Q: The target is a glycosyltransferase family 9 protein from Bacteroidales: MQRKNKSRNILISRFSALGDVAMTLPSVYNACYANPHDNFYFLTRSHPAQVFINKPENLSVIGIDLDNYKGVAGIWRLARTLRSRFHIDTYVDLHDVLRTKLLRKFLMMSGVKCRHIDKGRAEKRNLTRPNRKMLIQLKPTPKRYEEVFSIAGITLADTFRSLYGEGKGNPLEFMEVSPPKKEGEYWLAIAPFAKHKGKIYPFELVEKVAEHFAVRPDTKIFVFGFGKEEEKQISALSGKFPDIVNIASASLGIGAELSLLSHCDAMLSMDSANMHLASLVCLRTVSVWGATHPYTGFLGWRQNPADAVQLDMTCRPCSVFGNKPCMRGDYHCLRGISPQMIIQRLSI

The starting minibinder is: MSEAYKAFLDLLAEELGDEAFSDLLSDAKDGGYSGISPAEFDELFFDKADFDDDDDDDREFALEFFRDSDDDDNDFFSALLAAVILAKARR

Folding the sequences together gives this model.
């Protein structure tokens, strides 16, 4: 008997940032689960590609070096390679920046059906403008991803819960920083850094939160960071308390960090990539919000809005990404959050 | 390839609208940001822009164009792209 349904070859892309790529995973995995006869190809940079662990059988992850696809000619070559190698018939653009807009144009020229995310750029400007702010909850970013699949004619399952399903990551992957978690231990992850100053809780206040938990029996604290300066700050803290572990000094990789997070009991995070990684492994995350606001739709997937720690200030939010200099000069939206506010929330 | 560059120009026009793009196209033809270095572009971008992560992604895309400064055709398109990105960052 002849097959009556034709497999689709569906390209999906998001190139950056790591947290944004992580936010796509529930939608991407659910698209794959709902359409087991379709072929899915996720195109991203080599580093974020590492987030796609335990992937569906019908998902291929294409990690590229964008330095190999420079300029108009580079994107033209990329489009033709994707078409010729994978026979792409549908493109779901989850990024919608000049690079991917150009890629859409080239794929459309070869007959590919293209759909792209609506990021709600005007809504976000209205939320963050200094005068006459429209302080309203915007659509969650994961919902915006789901809608792109819908307008592309791709149904979604409701199957995804965690990268590890009902289980946890393999503890052998993080043995460099800790033996396996023992019964009765409490593990707290802390990700105290972010890309922009308006999202970074003062480290001396993070230290007070870390110290409060570090003196408890059977408690370990894992502090995440990247680069020499962040590692140095963490080392100063971890040198004072043997139960505070510096993750920044270990080169675990994203897979091992996801395994470690899957064993943690809670996370303290900024508005940053680690909140979104923790969300992929069902780790309850208490998040700190200064110049940015959860109303932008960047709260971690299925995180409780009550776990977002923030002050009620008329200048907030003043930016979507925390990169605008503080008009007050003092960043009170961060500095005014007491360690006790965070400790209370983590203790629930 | 000429079809690829035509599609690129169409994209830039869509990003700004006909009037604004016509102005920037005229500036680029007159040697606007022609010969601009990556460092000079970044200086203008960060000095005059209220930018976001989308704008930063577009900035990185533009920097890729500047790496082949010996190609005269690439110089024109680099100048035009620089002008478009700087205009977008100001909106």
């Amino acid at each position: 008997m002849q097959r009556k349904n034709k497999s689709r070859n569906i390209l999906i892309s998001r190139f950056s940032a790591l947290g944004d790529v992580a936010m796509t995973l529930p939608s991407v995995y659910n698209a794959c689960y709902a359409n087991p006869h379709d072929n899915f190809y996720f195109l991203t940079r080599s580093h974020p590609a590492q987030v796609f662990i335990n992937k569906p059988e019908n998902l291929s992850v294409i990690g590229i070096d964008l330095d190999n696809y420079k300029g108009v000619a580079g994107i033209w070559r990329l489009a033709r390679t994707l078409r010729s190698r994978f026979h792409i018939d549908t493109y779901v653009d989850l990024h919608d920046v000049l690079r991917t807009k150009l890629l859409r144009k080239f794929l459309m020229m070869s007959g590919v059906k293209c759909r792209h995310i609506d990021k709600g750029r005007a809504e976000k400007r209205n939320l963050t403008r200094p005068n006459r702010k429209m302080l309203i909850q915007l659509k969650p970013t994961p919902k915006r991803y789901e809608e792109v699949f819908s307008i592309a004619g791709i149904t979604l399952a409701d199957t995804f819960r965690s990268l590890y399903g009902e289980g946890k990551g393999n503890p052998l992957e993080f043995m460099e920083v800790s033996p396996p978690k023992k019964e009765g231990e409490y593990w707290l992850a802390i990700a105290p850094f972010a890309k922009h100053k308006g999202k970074i809780y003062p480290f001396e206040l993070v230290e007070k939160v870390a110290e409060h938990f570090a003196v408890r029996p059977d408690t370990k604290i894992f502090v995440f960071g990247f680069g020499k300066e962040e590692e140095k700050q963490i080392s100063a803290l971890s040198g004072k308390f043997p139960d505070i572990v510096n993750i920044a000094s270990a080169s675990l990789g994203i897979g091992a960090e996801l395994s470690l997070l899957s064993h943690c009991d809670a996370m303290l995070s900024m508005d940053s990539a680690n909140m979104h990684l923790a969300s992929l492994v069902c780790l309850r995350t208490v998040s700190v919000w200064g110049a940015t606001h959860p109303y932008t739709g960047f709260l971690g997937w299925r995180q409780n809005p009550a776990d977002a720690v923030q002050l009620d200030m008329t200048c907030r939010p003043c930016s979507v990404f925390g990169n605008k200099p503080c008009m007050r000069g003092d960043y009170h939206c961060l500095r005014g959050i007491s360690p006790q506010m965070i400790i209370q929330r983590l203790s629930i | 390839m000429s079809e690829a560059y035509k599609a690129f120009l169409d994209l830039l026009a869509e990003e700004l609208g006909d009037e604004a793009f016509s102005d920037l196209l005229s500036d680029a033809k007159d040697g606007g940001y022609s010969g601009i270095s990556p460092a000079e572009f970044d200086e203008l971008f960060f000095d005059k822009a209220d930018f976001d992560d989308d704008d930063d992604d577009d900035r990185e895309f533009a920097l890729e164009f500047f790496r082949d400064s010996d190609d005269d055709d690439n110089d024109f398109f680099s100048a035009l792209l620089a002008a478009v990105i700087l205009a977008k960052a100001r909106r």

A: Every structure and binding outcome here is a computed prediction, with no experimental measurement behind it.

Q: Do Ala4Val, Phe8Leu and Glu60Arg together make this a weaker binder?

A: Yes, it is predicted to be weaker, so the parent sequence stays. In the binder's first helix, Val4 adds contact with the target's Val72, but the smaller Leu8 no longer reaches target Leu102. In the fourth helix, Arg60 gives up a salt bridge to target Arg45 and puts a positive charge near target Lys195. Both lost packing and repulsion could contribute.

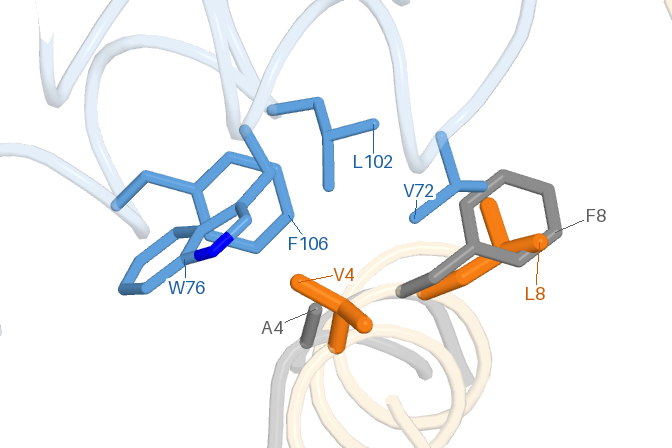
Ala4Val and Phe8Leu are shown beside target Val72, Trp76, Leu102 and Phe106, with old side chains gray, new ones orange and target residues blue. Each close-up shows one of several predicted models, with close polar atoms joined by dashes; a bond that most other predictions lack is treated as absent in the text.

Q: Can you tell me whether Phe8Val, Glu60Asp and Phe61Gln improve or worsen binding?

A: They greatly worsen predicted binding, and no reliable bound arrangement emerges. In the parent sequence, Phe8 lies against the target's Val72 and Leu102, and Phe61 against its Ile75, Leu98 and Arg99. Small valine and polar glutamine probably cover these largely greasy surfaces poorly, while the shorter Asp60 may struggle to reach target Arg45.

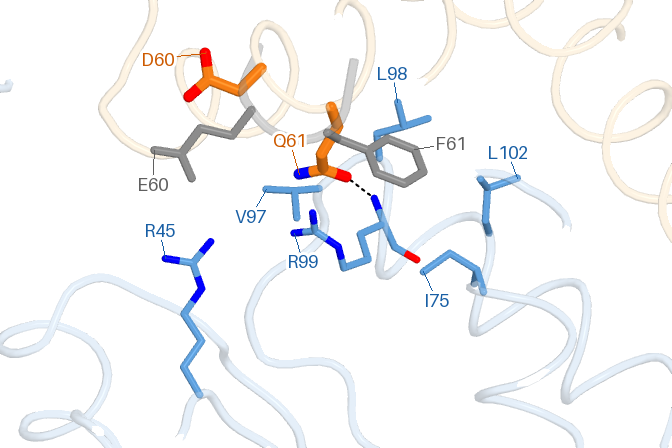
Phe61Gln and Glu60Asp are shown with target Arg45, Ile75, Leu98, Arg99 and Leu102.

Q: Compare the design carrying Phe51Glu, Asp52Ser and Phe65Leu with the parent sequence: which binds more tightly?

A: The parent sequence does, by prediction. Binder loop positions 51 and 52 keep their backbone hydrogen bond to target Asn323 and contact with target Phe321, respectively. Leu65 still meets the target's Gly71 but loses its Val72, and binder Met1 leaves target Trp76. Reduced nonpolar contact there may outweigh Phe61's new contacts with target Gly71 and Leu102.

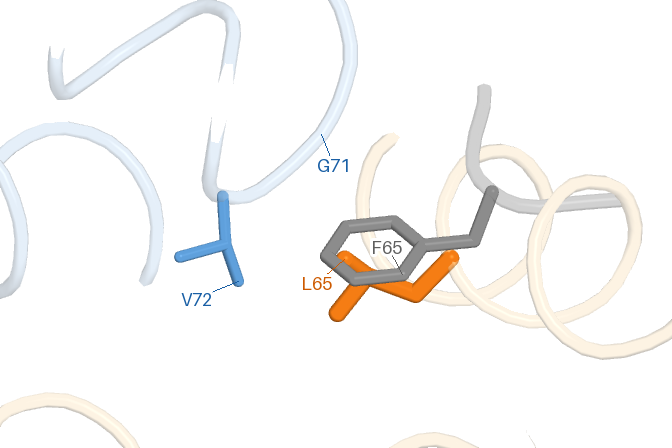
Phe65Leu is shown beside target Gly71 and Val72.

Q: How does a design with Met1Asn, Phe8Tyr and Asp57Asn fare?

A: It fares worse in the prediction. Met1 rests on the target's Ala73 and Trp76, whereas Asn1 only grazes Trp76. Tyr8 keeps its predecessor's contacts, and Asn57 still hydrogen-bonds to target Ser16 and His95. The contacts explain little, though adding a hydroxyl on a greasy surface or removing a negative charge near basic residues could be costly.

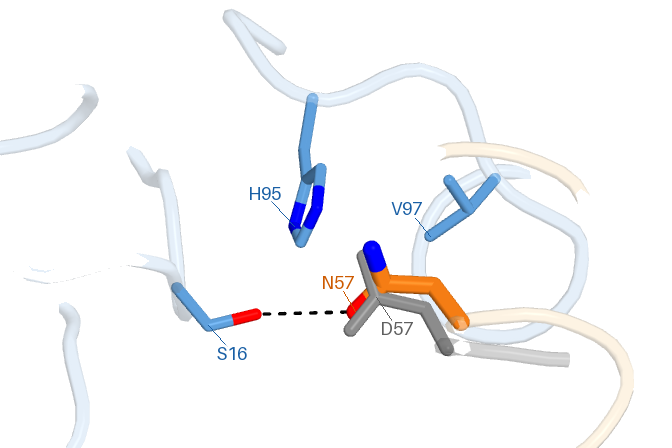
Asp57Asn is shown with target Ser16, His95 and Val97.

Q: Explain how Met1Ile, Asp58Arg and Phe65Tyr change binding.

A: They sharply erode predicted binding, leaving the binder's placement uncertain. The parent's Asp58 hydrogen-bonds to the backbone of target Leu98, a job that suits a short carboxylate far better than a long, positive arginine. That is a plausible cause, but the swaps also alter binder residues touching target Trp76 and Val72.

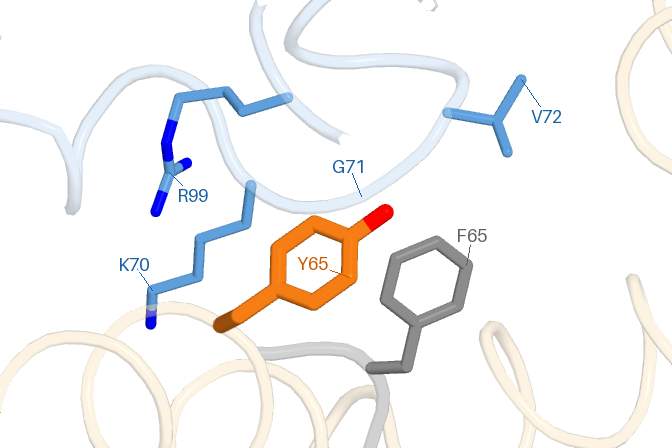
Phe65Tyr, laid onto the parent's pose, is shown with target Lys70, Gly71, Val72 and Arg99.

Q: Do Glu15Lys, Phe51Asn and Phe61Glu weaken binding?

A: Yes, it is predicted to be far weaker, with no dependable model of the complex. Lys15 would face target Lys101 with a like charge where the parent has a salt bridge. Glu61 would bring charge to the target's hydrophobic Ile75 and Leu98. Position 51 bonds through the backbone, so its side chain may matter less.

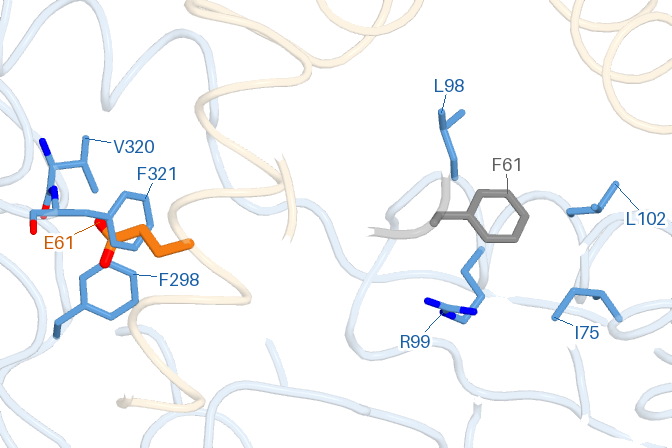
Phe61Glu, overlaid on the parent's pose, is shown with target residues including Ile75, Leu98, Arg99 and Leu102.

Q: Do Tyr5Trp, Asp57Leu and Phe61Tyr improve or worsen binding?

A: They worsen it greatly in the prediction. Trp5 still touches target Val72, and Tyr61 keeps its packing while adding a hydrogen bond to the backbone of target Gly71. Leu57, however, cannot make aspartate's hydrogen bonds to target Ser16 and His95, and only brushes that polar pocket. This looks the likeliest cause, although it is not isolated.

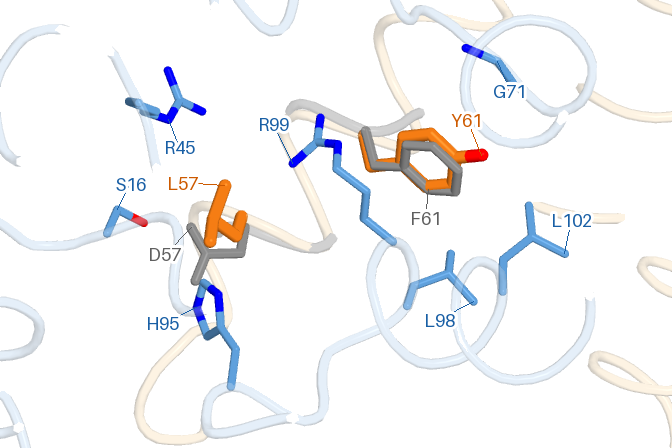
Phe61Tyr and Asp57Leu are shown with target Ser16, Arg45, Gly71, His95, Leu98 and Arg99.

Q: Which binds more tightly, the parent sequence or a design with Leu11Phe, Asp58Glu and Leu81Ala?

A: The parent sequence, by a wide predicted margin. Phe11 meets the same target residues as leucine: Leu98, Lys101, Leu102 and Lys105. Contacts elsewhere along the first helix shift, perhaps to accommodate the ring. Glu58 keeps the negative charge but loses the hydrogen bond to the target's Leu98 backbone, suggesting that length matters here. Ala81 gives up only a faint contact with that leucine.

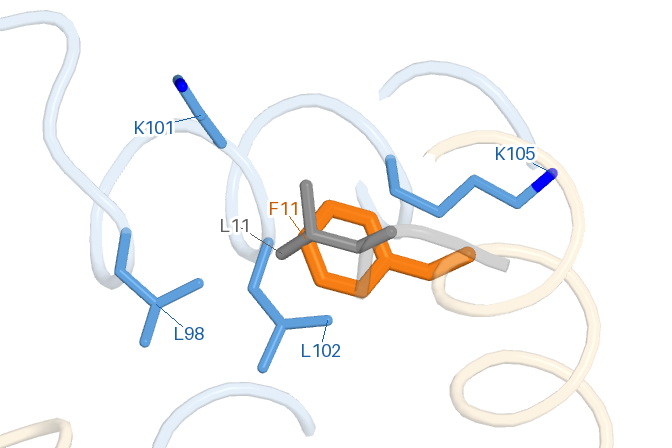
Leu11Phe is shown among target Leu98, Lys101, Leu102 and Lys105.

Q: How does the combination of Asp53Gln, Asp58His and Phe61Trp fare?

A: It is predicted to fare far worse, with no trustworthy binding position. Gln53 removes a charge that sits awkwardly near target Asp20 but also pairs with target Lys195. His58 and Trp61 both add bulk around target Leu98, where the parent's fit may leave little room.

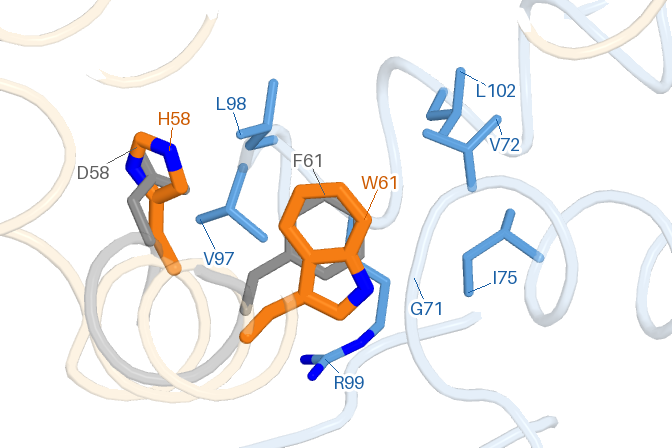
Phe61Trp and Asp58His are shown with target residues including Ile75, Val97, Leu98 and Arg99.

Q: What do Ala4Glu, Phe61Arg and Glu64Ser do to binding?

A: They severely erode predicted binding, and the complex cannot be modelled with confidence. Glu4 would put charge against the target's aromatic Trp76 and Phe106. Arg61 would put it on a greasy patch beside target Arg99, while Ser64 removes a salt bridge to that arginine. The two misplaced charges seem the likelier problem.

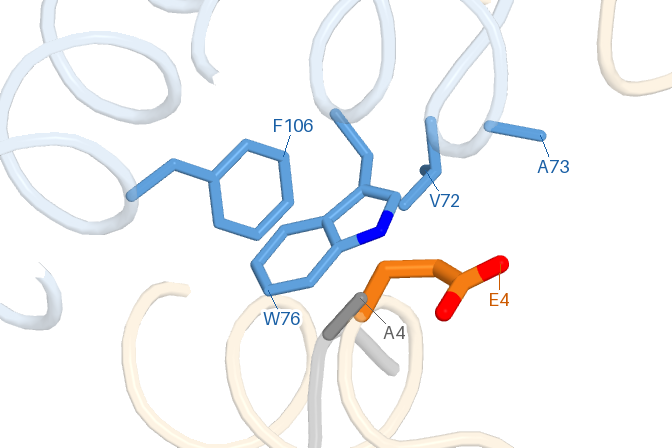
Ala4Glu is shown with target Val72, Ala73, Trp76 and Phe106.

Q: Do Ala4Pro, Asp52Thr and Asp56Glu make this a weaker binder?

A: No, it is predicted to be stronger, and it becomes the parent sequence. Pro4 keeps alanine's contacts with target Trp76 and Phe106, and Thr52 stays against target Phe321. Glu56 has only marginal contact with target Lys195 in place of a salt bridge, and Met1 loses its packing, so the contacts do not explain the gain. Proline does suit both aromatic neighbors and the first turn of a helix, which may help.

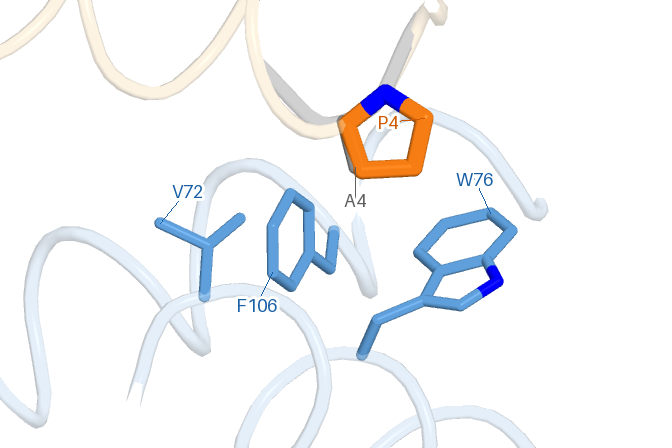
Ala4Pro is shown beside target Val72, Trp76 and Phe106.

Q: Can you tell me whether Glu3Gly, Glu14Arg and Glu15Arg improve or worsen binding?

A: They make predicted binding much worse, with no convincing bound structure. Binder Glu3 only skims target Met109, but Glu14 and Glu15 form salt bridges with target Lys105 and Lys101. Reversing both charges probably turns attraction into repulsion, and glycine may also loosen the helix.

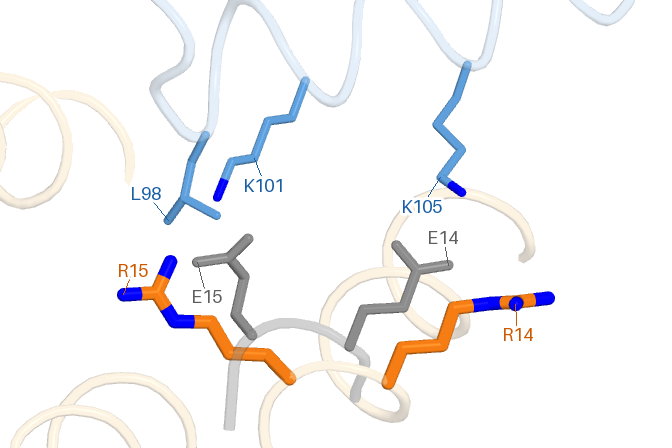
Glu15Arg and Glu14Arg are shown with target Leu98, Lys101 and Lys105.

Q: Compare a design carrying Asp53Glu, Glu64Gly and Arg67Asp with the parent sequence: which binds more tightly?

A: Neither; they look equivalent in the prediction, so the parent stays. Glu53 gains a salt bridge to target Arg14 but remains near target Asp20. Gly64 loses the bridge to target Arg99. Binder position 67 trades a bridge with the target's Asp67 for one with its Lys70. The gains and losses may cancel.

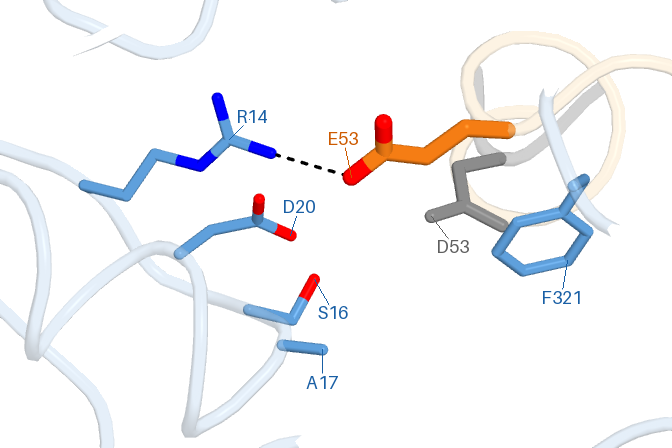
Asp53Glu is shown with target Arg14, Ser16, Ala17, Asp20 and Phe321.

Q: How does a design with Phe51Tyr, Glu64Gly and Asp68Ser fare?

A: It is predicted to fare better, and these swaps are kept. Tyr51 preserves the backbone hydrogen bond to target Asn323, Gly64 again loses the bridge to target Arg99, and Ser68 still touches target Lys70. Nearby, binder Asp70 gains a salt bridge to target Arg77, and binder Asp71 meets target Gly71. The swaps may let this loop settle closer, though none can be credited alone.

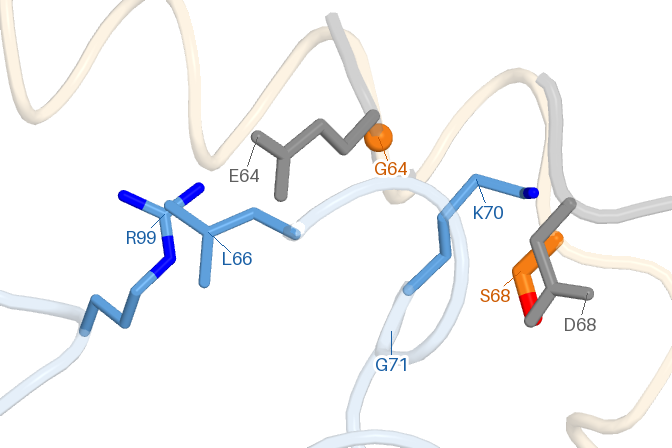
Glu64Gly and Asp68Ser are shown with target Leu66, Lys70, Gly71 and Arg99.

Q: Which design is best overall?

A: The one combining Ala4Pro, Phe51Tyr, Asp52Thr, Asp56Glu, Glu64Gly and Asp68Ser. It is predicted to bind far better than the start, with a confidently modelled interface: MSEPYKAFLDLLAEELGDEAFSDLLSDAKDGGYSGISPAEFDELFFDKADYTDDDEDDREFALGFFRSSDDDDNDFFSALLAAVILAKARR

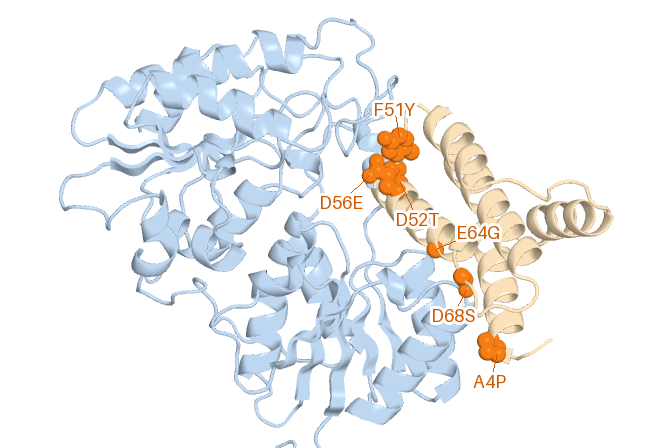
The final complex shows the target in pale blue, the binder in pale orange and the changed side chains as orange spheres.

Q: What does this target want from a binder?

A: The predictions favor a hydrophobic center flanked by acidic residues, though the swaps come in groups, so each position's role is inferred. Binder Phe8, Leu11, Phe61 and Phe65 cover the target's Val72, Ile75, Leu98 and Leu102, and every design replacing one of them does worse. Position 4 suits a compact, nonpolar residue against target Trp76 and Phe106.

Binder positions 57 and 58 favor aspartate, hydrogen-bonding to the target's Ser16, His95 and Leu98 backbone. Around them, binder Glu14, Glu15, Asp54, Glu56, Glu60 and Asp70 pair with target lysines and arginines in the final model. Binder positions 51, 52, 64 and 68 tolerate change, and the bridge to target Arg99 appears dispensable.

The predictions argue against positive charges at binder positions 14, 15, 58 and 60, against resizing the central hydrophobic residues or making them polar, and against disturbing the aspartates at 57 and 58.